# Editing an antibody Fv against a DUF86 domain-containing protein

Target, a DUF86 domain-containing protein from Actinomycetota: MTASRDDRLRRRLRDLQRFADDAAYTVELGAAAYLEDSSYGRVLRNNGRHIVVQVATVVEKLPPEFKAEYPDVDWVAIGRMRNLIAHHYDNVDDRLVFAALQRRIPALIERLFRDNGAS

Starting Fv: VH: EVQLVESGGGLVQPGGSLRLSCAASGFELRYHYMNWVRQAPGKGLEWVGEILSLFGPGTTHYAESVKGRFTISRDDSKNSLYLQMNSLKTEDTAVYYCARLPDFVDTVSDDDDNEDPWGQGTTVTVSS VL: DIVMTQTPLSLSVTPGQPASISCKSSQSVLDLAGIVYLNWVLQKPGQSPQRLIYEASKRASGVPDRFSGSGSGTDFTLKISRVEAEDVGVYYCMQLLIPNTFGQGTKLEIK

Backbone model:
């Protein structure tokens, strides 16, 4: 029971790190490619939206006691991003998604791993 | 008590190279977004580049004006940030600052965000 | 690159009077969560820059409450309700979406 819970938490943290790596890679391809009116741009934008949704989904599965250790993280804002994508597909501004990939997602992972790496 | 101290500035000819150092105390560089910012004589501030903290591919980003010529690196054992400048041009003449920029995670600043240090600057002169 | 345009570039103010500095970005500096990636920085004469405002409207520690920031995704304002002699310097807005960029600066002087 305890080992299984610790294994799930470790797995979820690894998933977040992978999604942060995907976000960083997407950002390195550049805003111009990401926002281009082309099939390539659409694939990148779908990928970017997917990364945000996946991060929010994993965050939702994190234990409440784990999240309580990080009161400086705005957990509600992370969930809001997923809801905006899910409920407002045609109205989502992909520039705002790209900004979240660029800053919000990497910063979350850094904050979580700062304490876990330090402890 | 958080401090950044730049060094390594000097006079250099066009096409030359120079390495700037930034020693940090009171915090660990590897957990923060570290930046180089420059200011040409009588001009405004210009962002040069950033090294991200511990994670993410593409750990460095650069202004277009310096991309390919400048390299940011970090030595965690010395708690120091570096700027390697190659193929220097006269327009690179400036005071160079290292700075810690805040985290982007929370809606409330942690103690590190409230002590958003900049160094004193080190002067680079590129002149024939 | 996101271009940051400040107005005015120079400002001369009688002590005790208000001051207002505008900063406009060429595109939105928000993210999907509504976080604003806009700081205000002050460089006093002979000193290194220091942060005044982050997230468009939040004062950094130790910054007097006569400084206030406001704005939305592209239009931002720094206000000083009552200018004091120690407020002299050059004010920059800075956006923090990579590549980071500064405005041209606004020099504030006392009349």
């Amino acid at each position: 029971m305890t080992a299984s819970r610790d294994d799930r938490l470790r797995r979820r943290l690894r998933d977040l790190q992978r999604f942060a790596d995907d976000a960083a890679y997407t950002v390195e391809l550049g805003a111009a490619a990401y926002l281009e009116d082309s099939s390539y741009g659409r694939v990148l934008r779908n990928n970017g939206r997917h990364i945000v949704v996946q991060v929010a989904t994993v965050v939702e599965k994190l234990p409440p006691e784990f999240k309580a250790e990080y009161p400086d993280v705005d957990w509600v804002a992370i969930g809001r991003m997923r809801n905006l994508i899910a409920h407002h597909y045609d109205n989502v501004d992909d520039r705002l998604v790209f900004a979240a990939l660029q800053r919000r997602i990497p910063a979350l992972i850094e904050r979580l791993f700062r304490d876990n790496g330090a402890s | 008590e958080v401090q950044l101290v730049e060094s390594g500035g000097g006079l250099v000819q066009p096409g030359g190279s120079l390495r700037l150092s930034c020693a940090a105390s009171g915090f660990e560089l590897r957990y923060h977004y570290m930046n180089w910012v420059r200011q040409a004589p009588g001009k405004g501030l210009e962002w040069v580049g950033e090294i991200l903290s511990l994670f993410g591919p593409g750990t460095t980003h650069y202004a277009e004006s310096v991309k390919g010529r400048f390299t940011i690196s970090r030595d965690d054992s010395k708690n120091s940030l570096y700027l390697q400048m190659n193929s220097l041009k006269t327009e690179d003449t400036a005071v160079y600052y290292c700075a810690r920029l805040p985290d982007f995670v929370d809606t409330v600043s942690d103690d590190d965000d409230n002590e958003d240090p900049w160094g004193q600057g080190t002067t680079v002169t590129v002149s024939s | 690159d996101i271009v940051m345009t400040q107005t005015p570039l120079s400002l001369s103010v009688t002590p005790g009077q208000p001051a207002s500095i505008s900063c406009k970005s060429s595109q939105s500096v928000l993210d999907l969560a509504g976080i604003v990636y806009l700081n205000w920085v002050l460089q006093k004469p002979g000193q290194s820059p220091q942060r005044l405002i982050y997230e468009a409207s939040k004062r950094a520690s130790g910054v007097p409450d006569r400084f206030s920031g406001s704005g939305s995704g592209t239009d931002f304002t720094l206000k000083i309700s009552r200018v004091e002699a120690e407020d002299v310097g050059v004010y920059y807005c800075m956006q923090l979406l990579i590549p980071n960029t500064f405005g041209q600066g606004t020099k504030l002087e006392i009349k």

The site is mostly helical. It offers a hydrophobic patch around M81, L84, I85, L96 and V97, and a charged stretch containing R103, R104, E110 and R114.

Binder residues are marked VH or VL, and unmarked residues are the target's. Numbering runs sequentially along each chain. Every binding verdict comes from a prediction of the interface, so structures and outcomes alike are computed, not measured. Each variant is made from and compared with the reference, the best design so far.

## 1. VH position 32

The edit is H to Y at VH position 32, where histidine only grazes R114. Which tag fits this variant: better, worse or tie?

A predicted tie, so the reference stays. Tyrosine rests against R114, and neighbouring VH Y33 gains a hydrogen bond to the R103 backbone, but the added contacts seem to count for little.

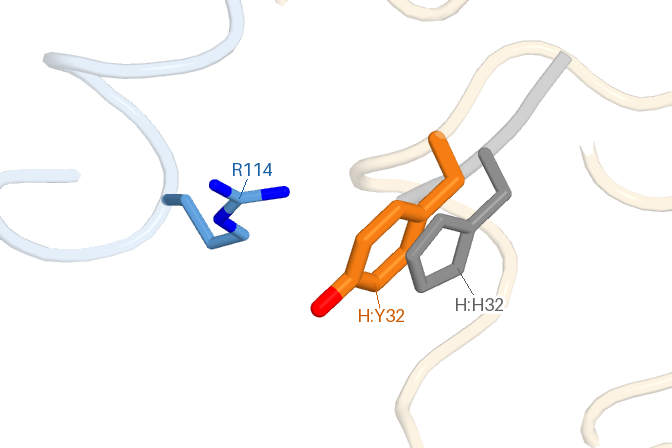
H to Y at VH position 32 beside R114, with the old side chain gray, the new one orange and the target blue. These views use one predicted model apiece and draw its polar contacts as dashes; the text follows the consensus of the predictions, so the two can differ.

## 2. VH position 50 and VL position 98

VH E50 forms a salt bridge with R103, while VL I98 touches Q102 and R103. May I ask whether E to Y at VH position 50, with I to V at VL position 98, is bad news for binding?

Yes, predicted binding is far worse, and both edits are dropped. The variant cannot be placed reliably on the target. Losing the salt bridge is a plausible cause, though the edits are not separated.

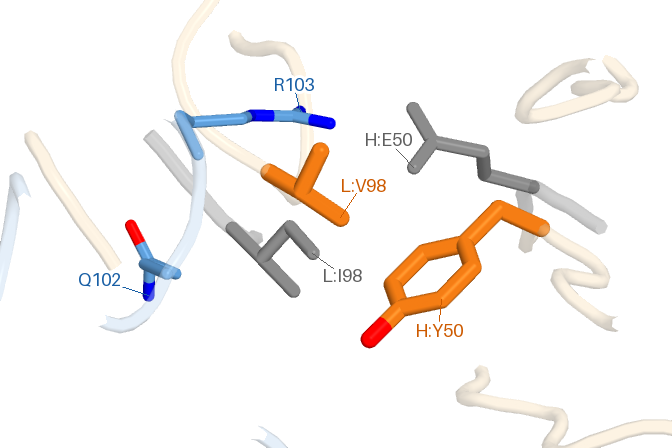
E to Y at VH position 50 and I to V at VL position 98, overlaid on the reference pose with Q102 and R103.

## 3. VL position 35

VL I35 lies against R104. Does I to T at this position disrupt association with the target?

No, association is predicted to improve, and this variant becomes the reference. Threonine hydrogen-bonds to R104, suggesting that a small polar side chain suits this arginine better than a hydrocarbon does.

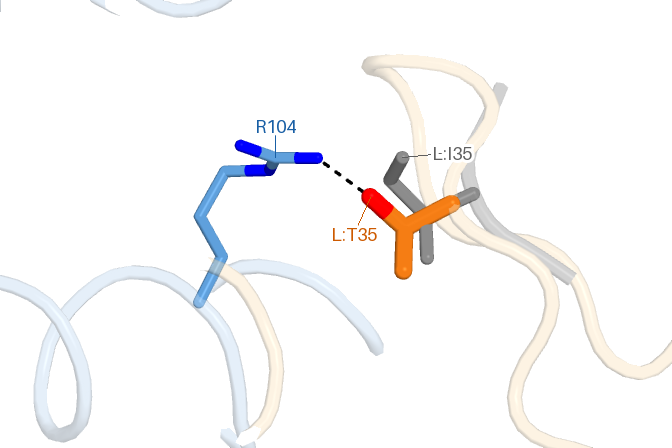
I to T at VL position 35, with R104.

## 4. VH position 109 and VL position 32

VH S109 skims D72, and VL L32 nestles among M81, L84, I85, L96 and V97. How does S to H at VH position 109, with L to F at VL position 32, look for binding?

Poor: predicted binding deteriorates sharply, and neither edit is kept. Histidine still only skims D72, while phenylalanine retains leucine's contacts and adds V92. The ring may fit the patch badly, but either edit could be responsible.

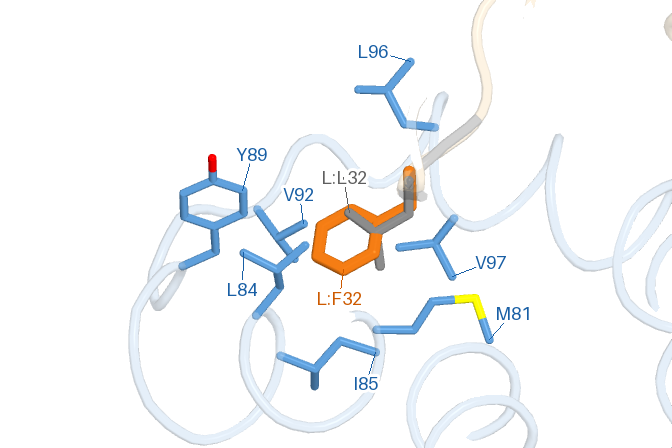
L to F at VL position 32, with M81, L84, I85, V92, L96 and V97.

## 5. VL position 33

The edit is A to M at VL position 33, where alanine sits against A77, M81 and R104. Is this variant better, worse or tied?

Much worse in the prediction, so alanine stays. Methionine keeps those neighbours and also reaches I78. The contacts show no obvious fault, though the space may be too tight for a long side chain.

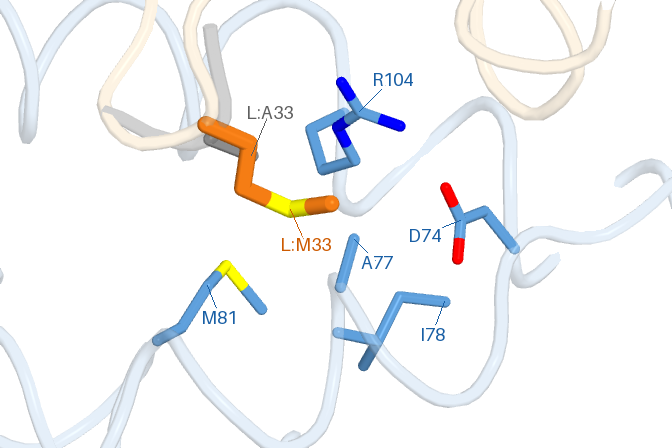
A to M at VL position 33, with D74, A77, I78, M81 and R104.

## 6. VH position 103 and VL position 33

VH D103 pairs with R114 while lying near the like-charged E110, and VL A33 touches A77, M81 and R104. Is D to P at VH position 103, with A to Q at VL position 33, bad news for binding?

Yes, modelled binding falls steeply, and the reference stands. Proline contacts R103 but gives up the salt bridge, while glutamine adds a hydrogen bond to R104. Lost charge pairing, a constrained loop or extra bulk at VL position 33 could each contribute.

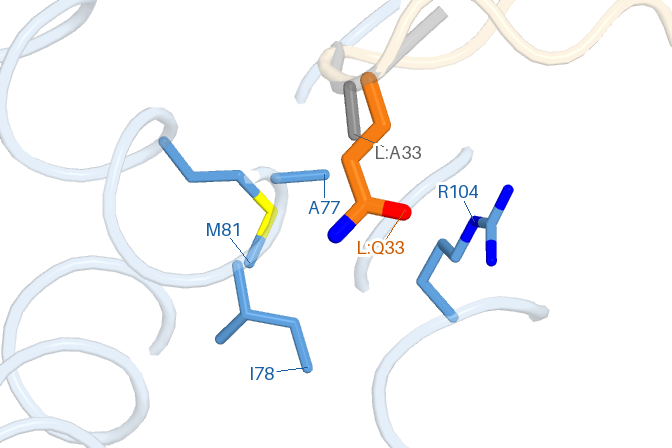
A to Q at VL position 33, with A77, I78, M81 and R104.

## 7. VH position 32

In the reference, VH H32 lightly brushes E110 and R114. Does H to F at this position disrupt association?

No, predicted association is essentially unaffected, and histidine is retained. Phenylalanine leans on R114, while VH Y31 and VH Y33 lose contacts nearby. Since tyrosine also ties, the kind of ring here seems unimportant.

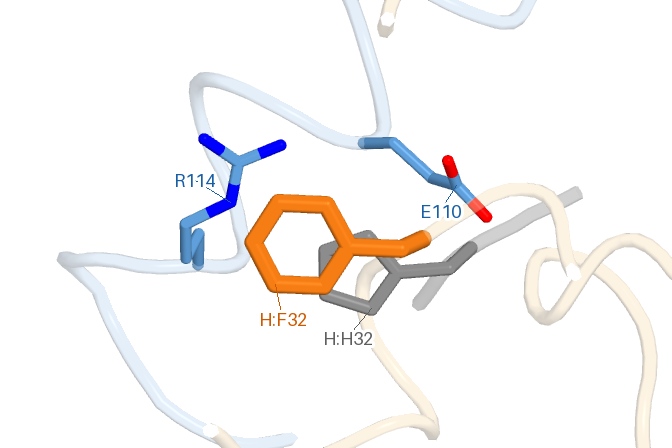
H to F at VH position 32, with E110 and R114.

## 8. VL position 97

VL L97, in CDR-L3, rests on A99. How does L to Y at this position look for binding?

Poor, with a large predicted loss, so leucine stays. No dependable bound arrangement emerges. One possibility is that tyrosine is too large to lie against this part of the helix.

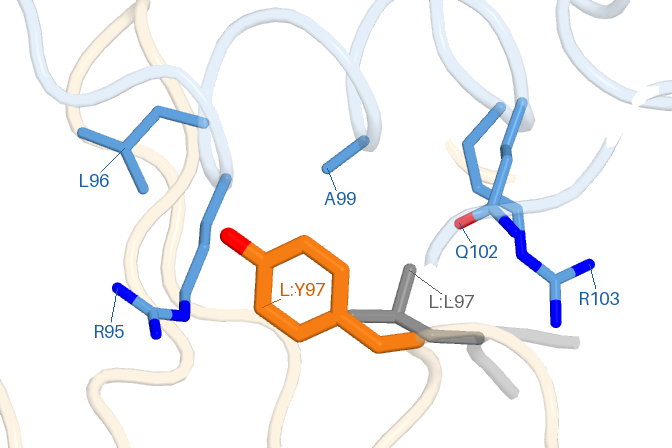
L to Y at VL position 97, with R95, L96, A99, Q102 and R103.

## 9. VH position 50 and VL position 31

VH E50 pairs with R103, and VL D31 pairs with R104 while touching A99 and A100. Which tag suits E to Y at VH position 50 plus D to Y at VL position 31: better, worse or tie?

Worse, by a wide computed margin, and both edits are discarded. The variant's position on the target is uncertain. Removing the acidic partners of both arginines probably hurts, though each edit's share is unknown.

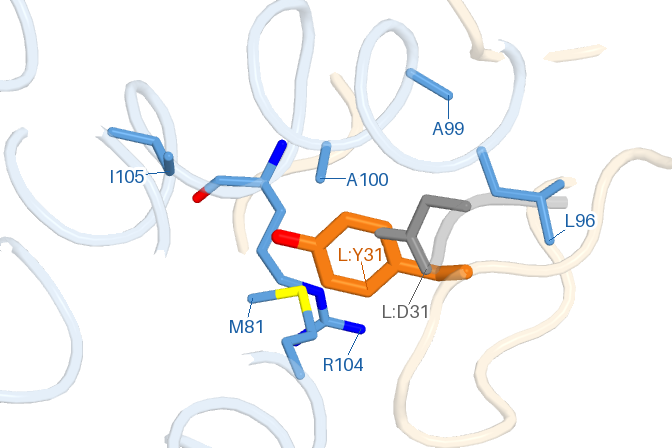
D to Y at VL position 31, overlaid on the reference pose with M81, A99, A100 and R104.

## 10. VL position 32

VL L32 occupies the hydrophobic patch and shares a backbone hydrogen bond with the target's L96. Might L to Y at VL position 32 be bad news for binding?

Yes, binding is expected to be far weaker, so leucine remains. Tyrosine reaches V92 and hydrogen-bonds to the D93 backbone, but loses the I85 contact and the bond to L96. Together with the phenylalanine variant, this suggests that the patch accommodates leucine better than an aromatic ring.

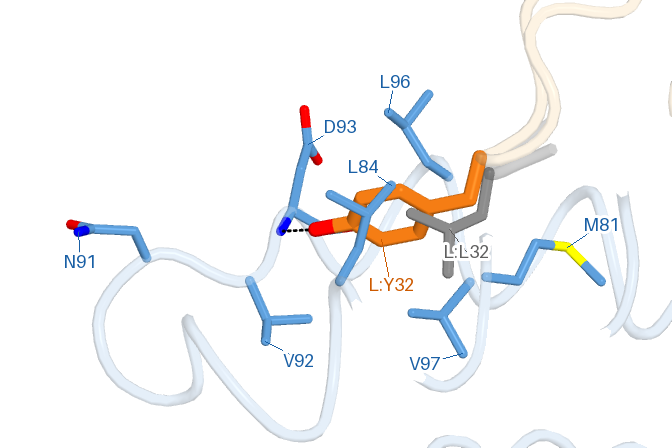
L to Y at VL position 32, with M81, L84, V92, D93, L96 and V97.

## 11. VH position 107 and VL position 98

VH T107 has no consistent target contact. VL I98 touches Q102 and R103, and its backbone hydrogen-bonds to Q102. Does T to K at VH position 107, with I to L at VL position 98, disrupt association?

No, modelled association is promoted, and both edits enter the reference. Lysine just reaches D72, and leucine preserves isoleucine's contacts. Charge attraction or a more comfortable leucine fit could help, but neither edit can be credited alone.

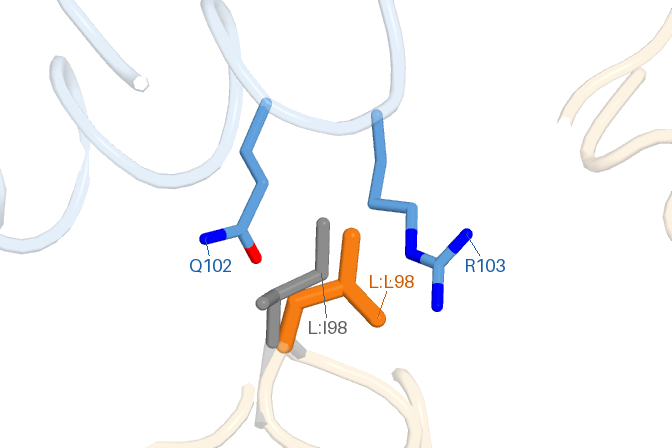
I to L at VL position 98, with Q102 and R103.

## 12. VH position 106

VH D106, in CDR-H3, lies close to the similarly negative D74. How does D to G at this position look for binding?

Unremarkable, with predicted binding about the same, so the reference holds. Glycine makes only glancing contact with D72, D74 and R104. Perhaps the repulsion is weak, or added flexibility offsets its removal.

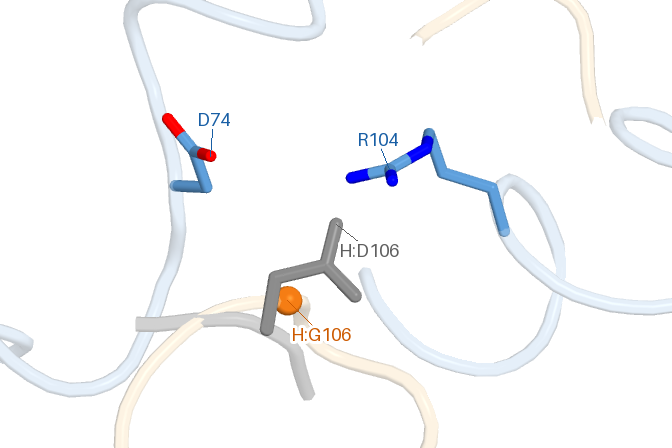
D to G at VH position 106, with D74 and R104.

## 13. VH position 50

The edit is E to W at VH position 50, replacing the salt-bridge partner of R103. Would you tag this variant better, worse or tie?

Far worse by prediction, so glutamate stays. Tryptophan lies against R103 without balancing its charge, and VH F104 and VL L98 stop packing against that arginine. This single edit supports the inference that the salt bridge matters, consistent with both variants carrying tyrosine here.

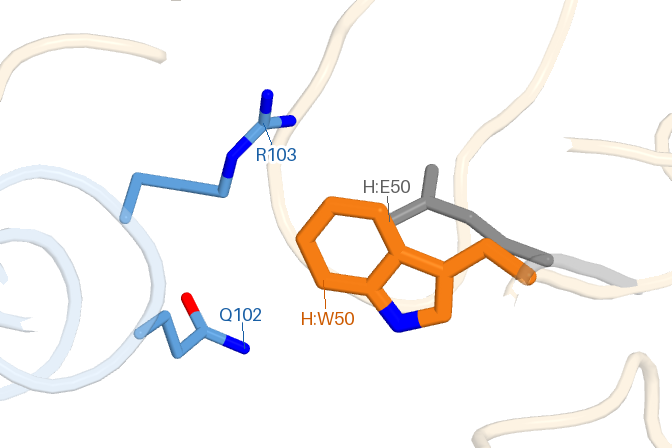
E to W at VH position 50, with Q102 and R103.

## 14. VL position 37

VL Y37 sits against R103. May I ask whether Y to R at this position is bad news for binding?

Yes, computed binding drops heavily, and tyrosine is kept. The model settles on no trustworthy complex. A positive charge placed near R103 and R104 probably brings repulsion while sacrificing the aromatic contact.

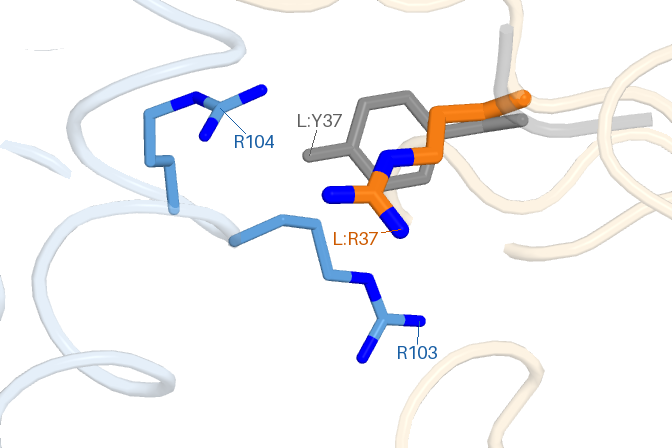
Y to R at VL position 37, overlaid on the reference pose with R103 and R104.

## 15. VH positions 53 and 56

VH S53 hydrogen-bonds to E110, while VH G56 makes no lasting target contact. Does S to N at VH position 53, with G to A at VH position 56, disrupt association?

Yes, predicted association is severely disrupted, and neither edit is kept. The Fv shifts on the target, asparagine scarcely meets E110, and alanine finds no steady partner. The lost hydrogen bond or a reshaped CDR-H2 loop could explain it.

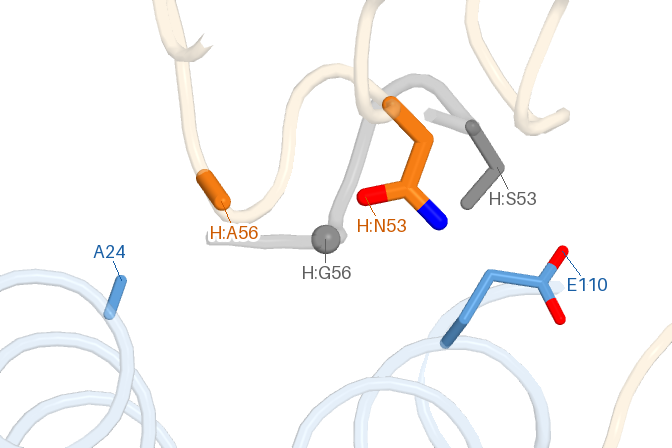
S to N at VH position 53 and G to A at VH position 56, with A24 and E110.

## The resulting design

The best design is variant 11, predicted to bind better than the start, with a confidently modelled interface. It carries I to T at VL position 35, I to L at VL position 98 and T to K at VH position 107.

Its sequence: VH: EVQLVESGGGLVQPGGSLRLSCAASGFELRYHYMNWVRQAPGKGLEWVGEILSLFGPGTTHYAESVKGRFTISRDDSKNSLYLQMNSLKTEDTAVYYCARLPDFVDKVSDDDDNEDPWGQGTTVTVSS VL: DIVMTQTPLSLSVTPGQPASISCKSSQSVLDLAGTVYLNWVLQKPGQSPQRLIYEASKRASGVPDRFSGSGSGTDFTLKISRVEAEDVGVYYCMQLLLPNTFGQGTKLEIK

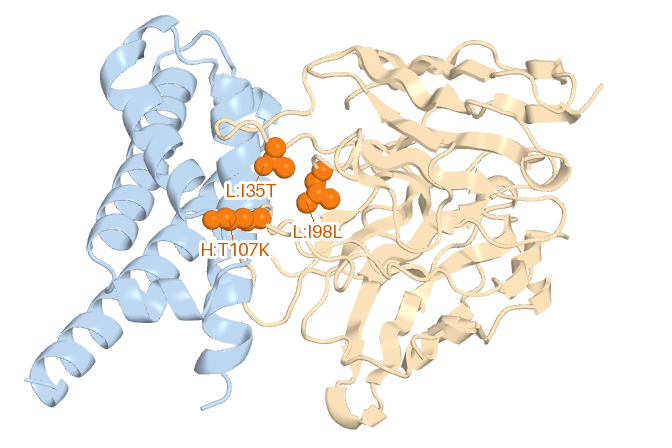
The whole final complex, with the target pale blue, the binder pale orange and the edited side chains as orange spheres.

## What this target wants

The predictions favor acidic and polar partners for the target's arginines: VH E50 for R103, VL D31 and VL T35 for R104, and VH D103 for R114. They also favor keeping aromatic VL Y37 against R103 and the hydroxyl of VH S53 beside E110. The evidence for VL D31, VH D103 and VH S53 comes only from paired edits, as does the gain with VH K107 and VL L98.

On the hydrophobic surfaces, they favor modest aliphatic side chains: leucine at VL positions 32 and 97, and alanine at VL position 33. They argue against enlarging these residues, replacing VH E50 with an aromatic ring, or putting a positive charge beside R103. Extra contacts alone do not ensure better predicted binding; size and charge appear to matter more.